Interviewer: The target is holo-[acyl-carrier-protein] synthase from a Gemmatimonadales bacterium, possibly just one domain of it.

Its sequence is: MVSSVTLIGVGIDLIDLERVRTLLARKGEQAMTRFFSAGERDYLATRPDATGHAAARIAAKEAVYKAMQALDGARAIGWREIEVSRDGEGKPAIALHGLAARLSDESGGLRIQVSLTHSATSAGAIAIVEAP

The starting 64-residue minibinder is: MLTKEERNALADKAEKLGREGKIEELLAVRDSVNPEGSEAQAETFEYIDFLMPRFKAQVEAENQ

Co-folded model of the target and the binder:
């Protein structure tokens, strides 16, 4: 039986792959460390198309960030506090850390669903954030 | 020439200004860095410039 849930928000983000490619072309150390956890960087290092995967993950972080903005204090959430991980089936999932995790705990444990995609020129993500 | 510490300070300041919606001050931080200078300066400029559309869109959405 589906119980009632509270919709916190929906977020969507689109990002131009060329902007990400430019950002990463200068070895990208600053961007990589500011956007991504060590685990995310390890994953991206295994990908033949790192730009597309990086862009999709930035879009996902942004989509989740936007979806959380109804929560008081959410404006201060950092990029690495919204980690794109993989679930047991290998699908993208979200792990929250720091302030984002605290806001989730204060809301009773947020449920976050994401969908990621990219083409030759763009990456996008949608996020749905619900409280129990 | 930017040290690692100076690059991080500029990036931190830019992110804070952006989150606060202070777009003119954010632009000033970006423009304080020479994109045609050292590799560190160019990288820092491009990082801050990458953040610009996100923060501008956020301010515009909040003003609707």
């Amino acid at each position: 039986m589906v119980s009632s849930v509270t919709l916190i928000g929906v977020g969507i983000d689109l990002i131009d792959l060329e902007r990400v490619r430019t950002l990463l072309a200068r070895k990208g150390e600053q961007a990589m460390t500011r956007f991504f956890s060590a685990g995310e960087r390890d994953y991206l290092a295994t990908r033949p198309d790192a730009t597309g995967h990086a862009a999709a993950r930035i879009a996902a972080k942004e989509a989740v960030y936007k979806a959380m903005q109804a929560l008081d204090g959410a404006r201060a959430i950092g990029w690495r506090e919204i980690e794109v991980s993989r679930d047991g089936e290998g699908k993208p999932a979200i792990a929250l850390h720091g302030l984002a995790a605290r806001l989730s705990d204060e809301s009773g444990g947020l449920r976050i669903q994401v969908s990621l995609t990219h083409s030759a020129t763009s990456a996008g993500a949608i996020a749905i954030v619900e409280a129990p | 020439m930017l040290t690692k510490e100076e690059r991080n300070a500029l990036a931190d300041k830019a992110e804070k200004l952006g989150r606060e919606g202070k777009i003119e001050e954010l632009l000033a931080v970006r423009d304080s860095v020479n994109p045609e200078g050292s590799e560190a300066q160019a990288e820092t400029f491009e990082y801050i410039d990458f953040l610009m559309p996100r923060f501008k869109a956020q301010v515009e959405a909040e003003n609707q």

What is the site like?

Designer: It is a mostly helical surface mixing nonpolar side chains with several arginines, met by the binder's first and third helices. The structures are computed, and every outcome is predicted from the modeled interface rather than measured. Each trial is compared with the baseline, the best design so far.

Interviewer: What do the replacements E20Q and F55Y do?

Designer: They come out about level, so neither is kept. On the binder's first helix, Gln20 only grazes target Arg75, as glutamate does. On the third, neither ring at position 55 makes a lasting contact.

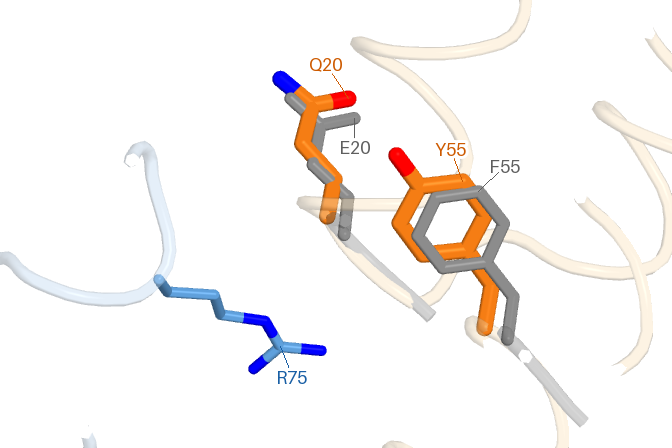
E20Q and F55Y with target Arg75, showing old side chains in gray, new ones in orange and target residues in blue. Each close-up shows one of several predicted models, with close polar atoms joined by dashes; the text follows the consensus of the predictions, so the two can differ.

Interviewer: And E20Q with P53D?

Designer: That comes out far ahead in the prediction and becomes the baseline. Binder Pro53 hardly reaches target Arg19, whereas Asp53 forms a salt bridge with it. Removing proline may also steady the third helix. Binder Gln20 stays marginal, making Asp53 the likelier cause, though it isn't tested alone.

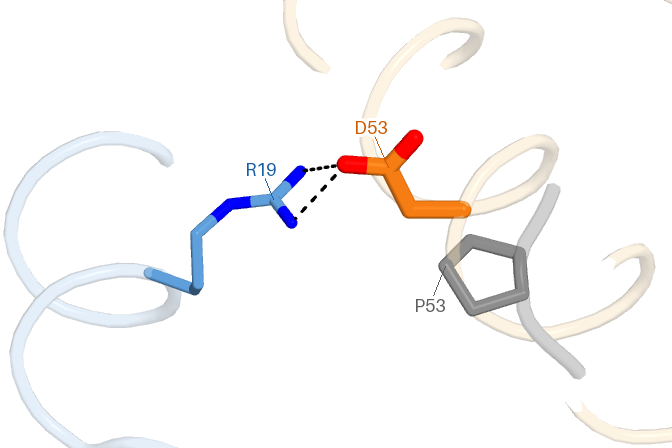
P53D with target Arg19.

Interviewer: What about F55Y with Q58A?

Designer: The pair comes out ahead, and both carry forward. The binder's ring at 55 moves from target Trp79 to Arg75. Nearby, binder position 58 trades a hydrogen bond to target Glu62 for packing against Tyr65 and Arg75. The smaller alanine may let the helix settle closer, which could explain why F55Y brings no evident gain earlier.

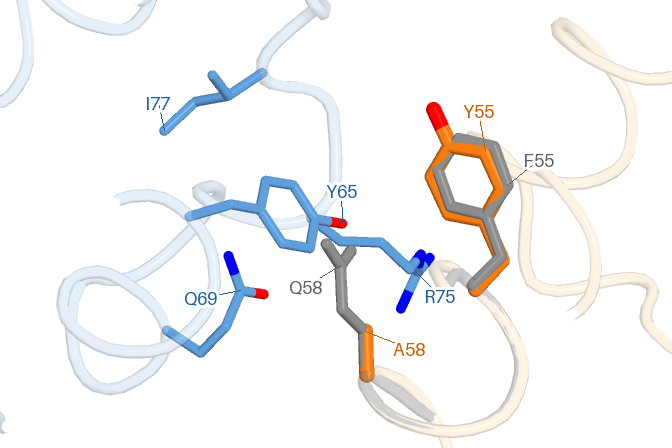
Q58A and F55Y with target Tyr65, Gln69, Arg75 and Ile77, the old binder overlaid on the new pose.

Interviewer: How do E46F and E62V fare?

Designer: They fall far behind. Both remove third-helix salt bridges: binder Glu46 to target Arg19, and binder Glu62 to target Arg75. The new phenylalanine touches only target Thr22, and the valine has no stable partner. Nonpolar groups seem poor substitutes for acids facing these arginines.

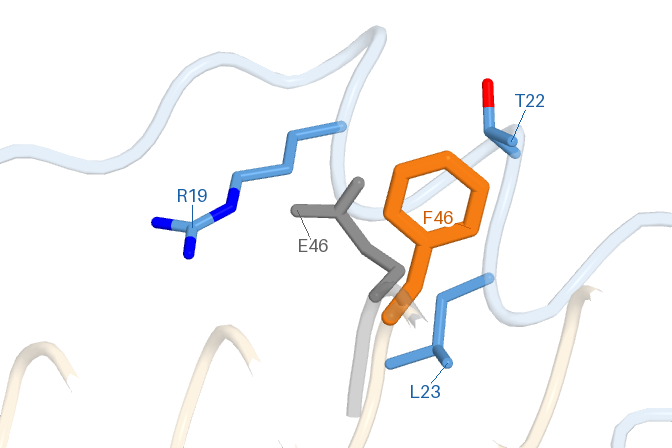
E46F with target Arg19, Thr22 and Leu23.

Interviewer: And E15Q with E62L?

Designer: Far behind in the prediction. The binder's first-helix Glu15 pairs with target Arg34, and glutamine, similar in shape but neutral, lets go. Binder Leu62 likewise loses target Arg75. Either missing charge could be responsible.

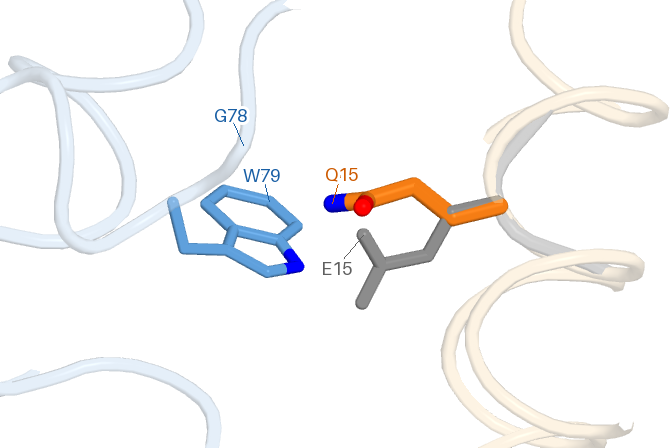
E15Q with target Gly78 and Trp79, the old binder overlaid on the new pose.

Interviewer: What happens with R54K and Y55F?

Designer: The design trails by a wide margin. Binder Arg54 lies against target Tyr65 and Trp79, pairs with Glu62 and hydrogen-bonds to the Ile77 backbone. Lysine keeps Trp79 but pairs with target Asp13, perhaps because it cannot mimic arginine's broad, flat tip. Binder Phe55 also leaves target Arg75.

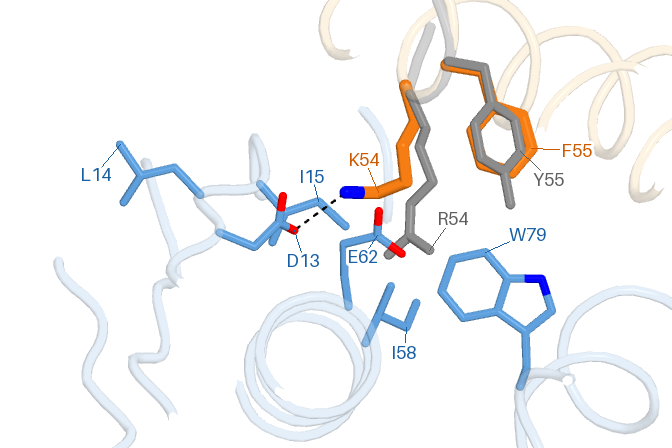
R54K and Y55F with target Asp13, Glu62 and Trp79, the old binder overlaid on the new pose.

Interviewer: What about E46K and R54L?

Designer: They come out far behind. Binder Lys46 gives up the salt bridge to target Arg19 and puts a positive charge near Arg26. Binder Leu54 finds nonpolar partners in target Phe35, Ile58 and Trp79, but cannot supply arginine's polar bonds.

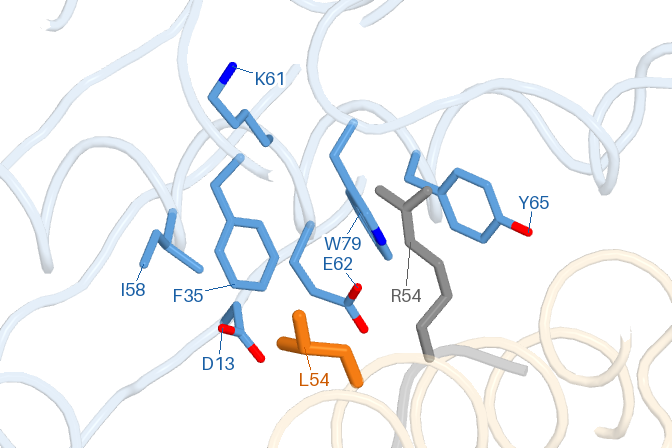
R54L with target Phe35, Ile58, Glu62 and Trp79.

Interviewer: And restoring two starting residues, D53P and Y55F?

Designer: That comes out behind. Binder Pro53 loses the bridge to target Arg19, while binder Phe55 still rests against target Arg75. This suggests the aspartate matters, without excluding a role for tyrosine's hydroxyl.

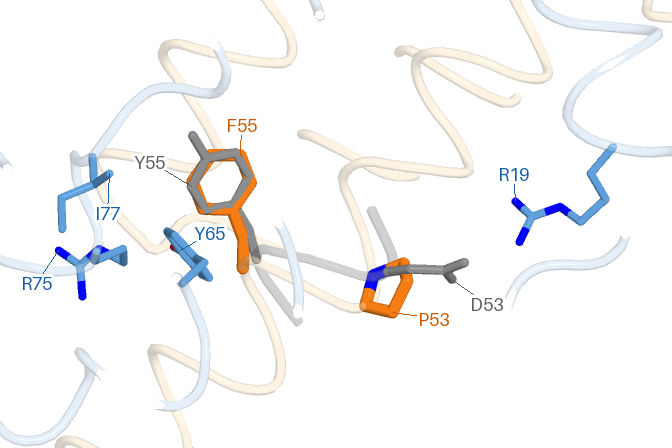
Y55F and D53P with target Arg19, Tyr65, Arg75 and Ile77.

Interviewer: What do R19L and Q20F do on the first helix?

Designer: They put the design far behind, with no reliable placement on the target. In the baseline, binder Arg19 has a backbone hydrogen bond with target Arg75 and touches Ala76, while binder Gln20 is peripheral. The new contacts are too uncertain to interpret.

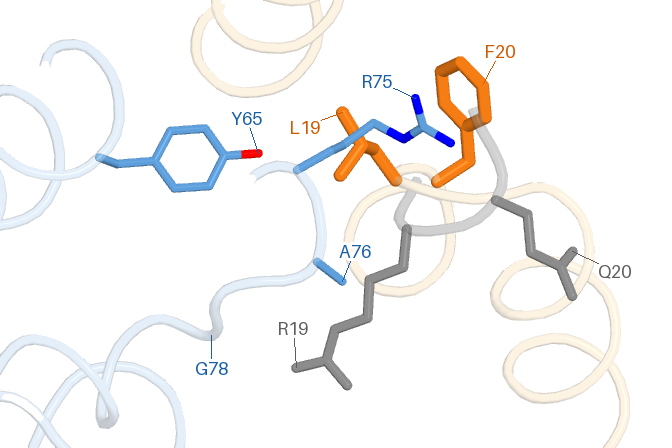
R19L and Q20F overlaid on the earlier pose, with target Tyr65, Arg75, Ala76 and Gly78.

Interviewer: How about T44Y and E62Y?

Designer: The prediction places them far behind. On the third helix, binder Tyr44 preserves threonine's hydrogen bond to target Gln30 and adds packing. Binder Tyr62, however, loses target Arg75. As with valine and leucine there, the missing salt bridge is a plausible cause.

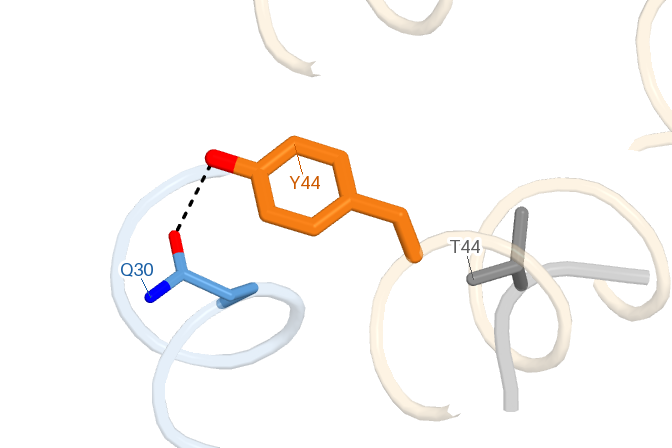
T44Y with target Gln30.

Interviewer: And A40Q with E43A?

Designer: They come out ahead and form the new baseline. Early in the third helix, binder Gln40 only brushes target Arg26, where alanine packs. Binder Ala43 keeps target Leu23 but sheds glutamate's salt bridge to Arg26 and hydrogen bonds to the Gln30 and Ala31 backbones. These losses don't explain the gain, though alanine's helix preference might help.

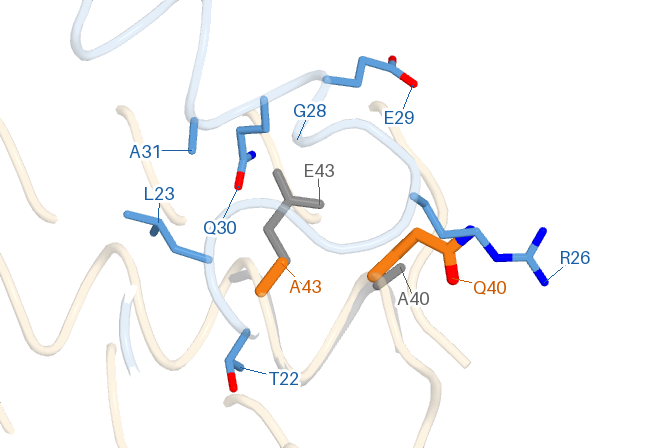
E43A and A40Q with target Leu23, Arg26, Gln30 and Ala31.

Interviewer: What comes of Q20Y and A43V?

Designer: That trial lands far behind. Binder Tyr20 now packs against target Arg75, but binder Val43 leaves target Leu23 for Arg26, Gly28 and Gln30, and the binder shifts. Branched valine may fit this helical position poorly, although the tyrosine could also drive the movement.

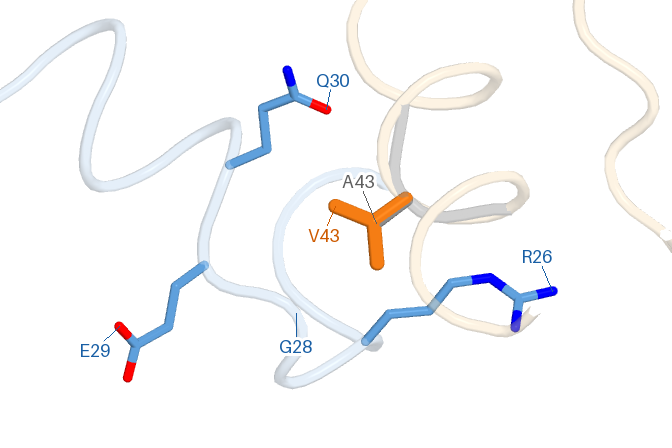
A43V with target Arg26, Gly28, Glu29 and Gln30, the old binder overlaid on the new pose.

Interviewer: And L51W with Y55G?

Designer: Far behind the baseline. Binder Trp51 meets target Trp79, as leucine does, while binder Gly55 loses target Arg75, and the pose changes. Extra bulk at 51 or glycine's flexibility within the third helix could each disturb the fit.

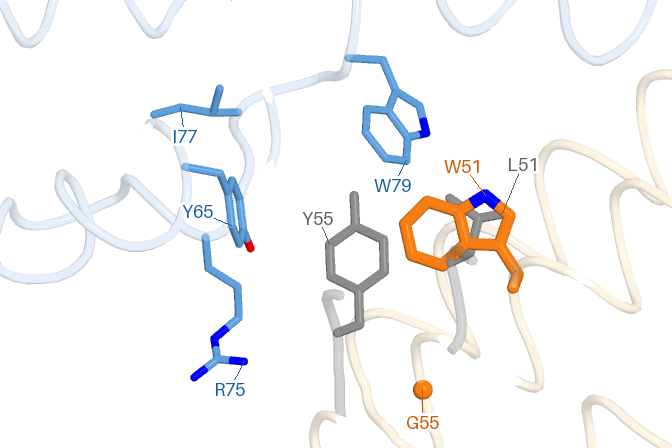
L51W and Y55G with target Tyr65, Arg75, Ile77 and Trp79.

Interviewer: How do T44L and D49S compare?

Designer: They roughly tie with the baseline, which stays. Binder Leu44 drops the hydrogen bond to target Gln30, and binder Ser49 drops a salt bridge to target Arg19. Both bonds appear dispensable, the latter perhaps because binder Glu46 and Asp53 also engage that arginine.

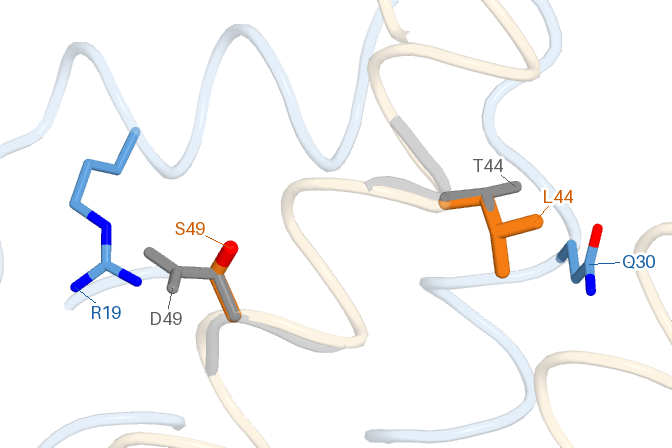
D49S and T44L with target Arg19 and Gln30.

Interviewer: What about R7I and Y55H?

Designer: They come out far behind. On the first helix, binder Ile7 loses the backbone hydrogen bond with target Gln30. Binder His55 still meets target Arg75, but binder Ala58 separates from target Tyr65 and Arg75, so both helices may loosen.

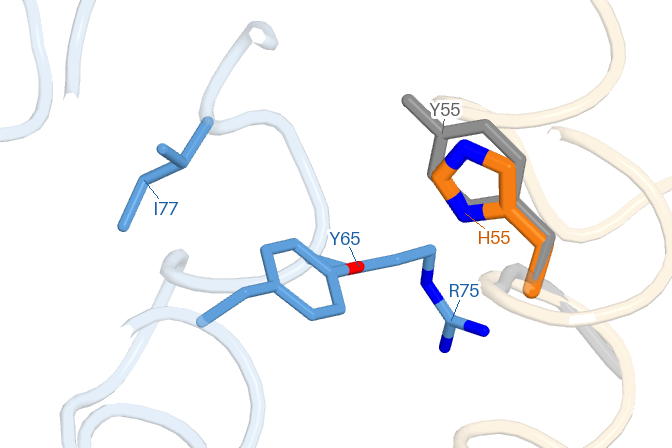
Y55H with target Tyr65, Arg75 and Ile77.

Interviewer: And R19L with R54K?

Designer: The design drops far behind, and its pose is unreliable. These two binder arginines normally hold the target's loop from Arg75 to Ile77. Replacing both may release it, but no dependable new contacts confirm that.

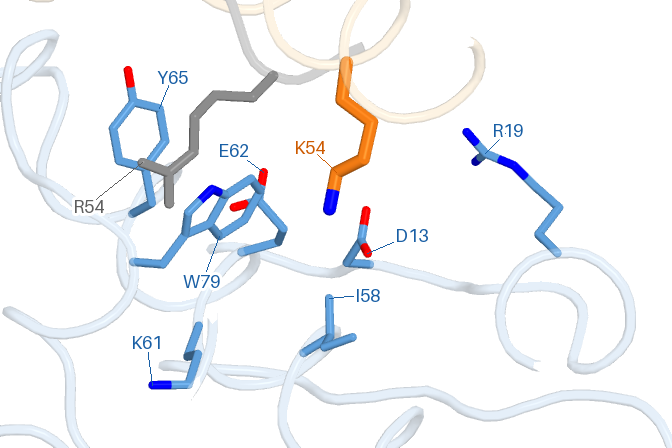
R54K overlaid on the earlier pose, with target Asp13, Glu62, Tyr65 and Trp79.

Interviewer: What do K4H and R54M give?

Designer: A design far behind in the prediction. On the first helix, binder His4 loses lysine's salt bridge to target Glu29. Binder Met54 touches target Glu62 and Trp79 without arginine's polar bonds, and the binder moves. With the lysine and leucine results, this suggests position 54 needs arginine's shape as well as its charge.

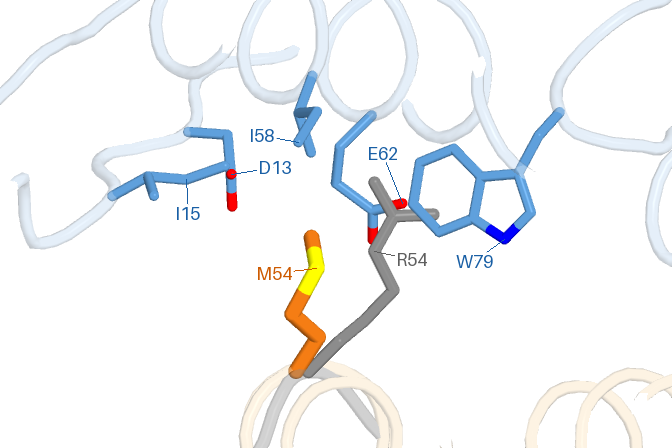
R54M with target Ile58, Glu62 and Trp79, the old binder overlaid on the new pose.

Interviewer: Which design is best overall?

Designer: The one carrying E20Q, A40Q, E43A, P53D, F55Y and Q58A. It comes out far ahead of the start, with a confidently predicted interface.

Its sequence is: MLTKEERNALADKAEKLGRQGKIEELLAVRDSVNPEGSEQQAATFEYIDFLMDRYKAAVEAENQ

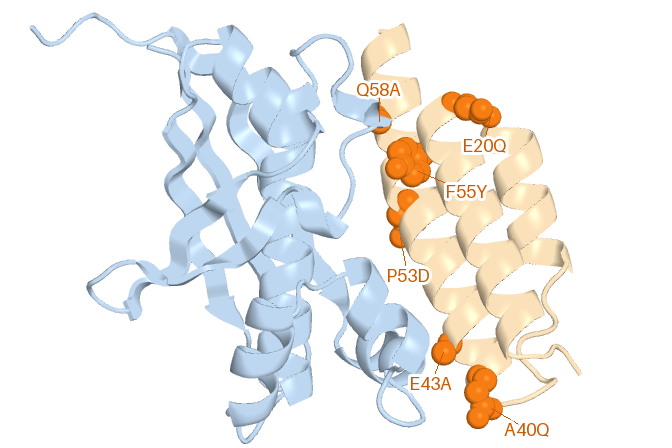
The final complex, with the target pale blue, the binder pale orange and side chains that differ from the start as orange spheres.

Interviewer: What does this target want from a binder?

Designer: The predictions favor acids facing its arginines: binder Glu46 and Asp53 at target Arg19, binder Asp12 and Glu15 at target Arg34, and binder Glu62 at target Arg75. Binder Tyr47, Phe50 and Leu51 cover the nonpolar patch around target Leu23, Phe35 and Trp79, though positions 12, 47 and 50 are never varied.

They also favor binder arginines at 19 and 54, tyrosine at 55, and small alanines at 43 and 58, while 44 and 49 look tolerant. Since the replacements come in pairs, these individual preferences are inferences. The modeled results argue against proline at binder position 53, branching at 43, glycine at 55, exchanging Arg54, or giving up the acids at 46 and 62.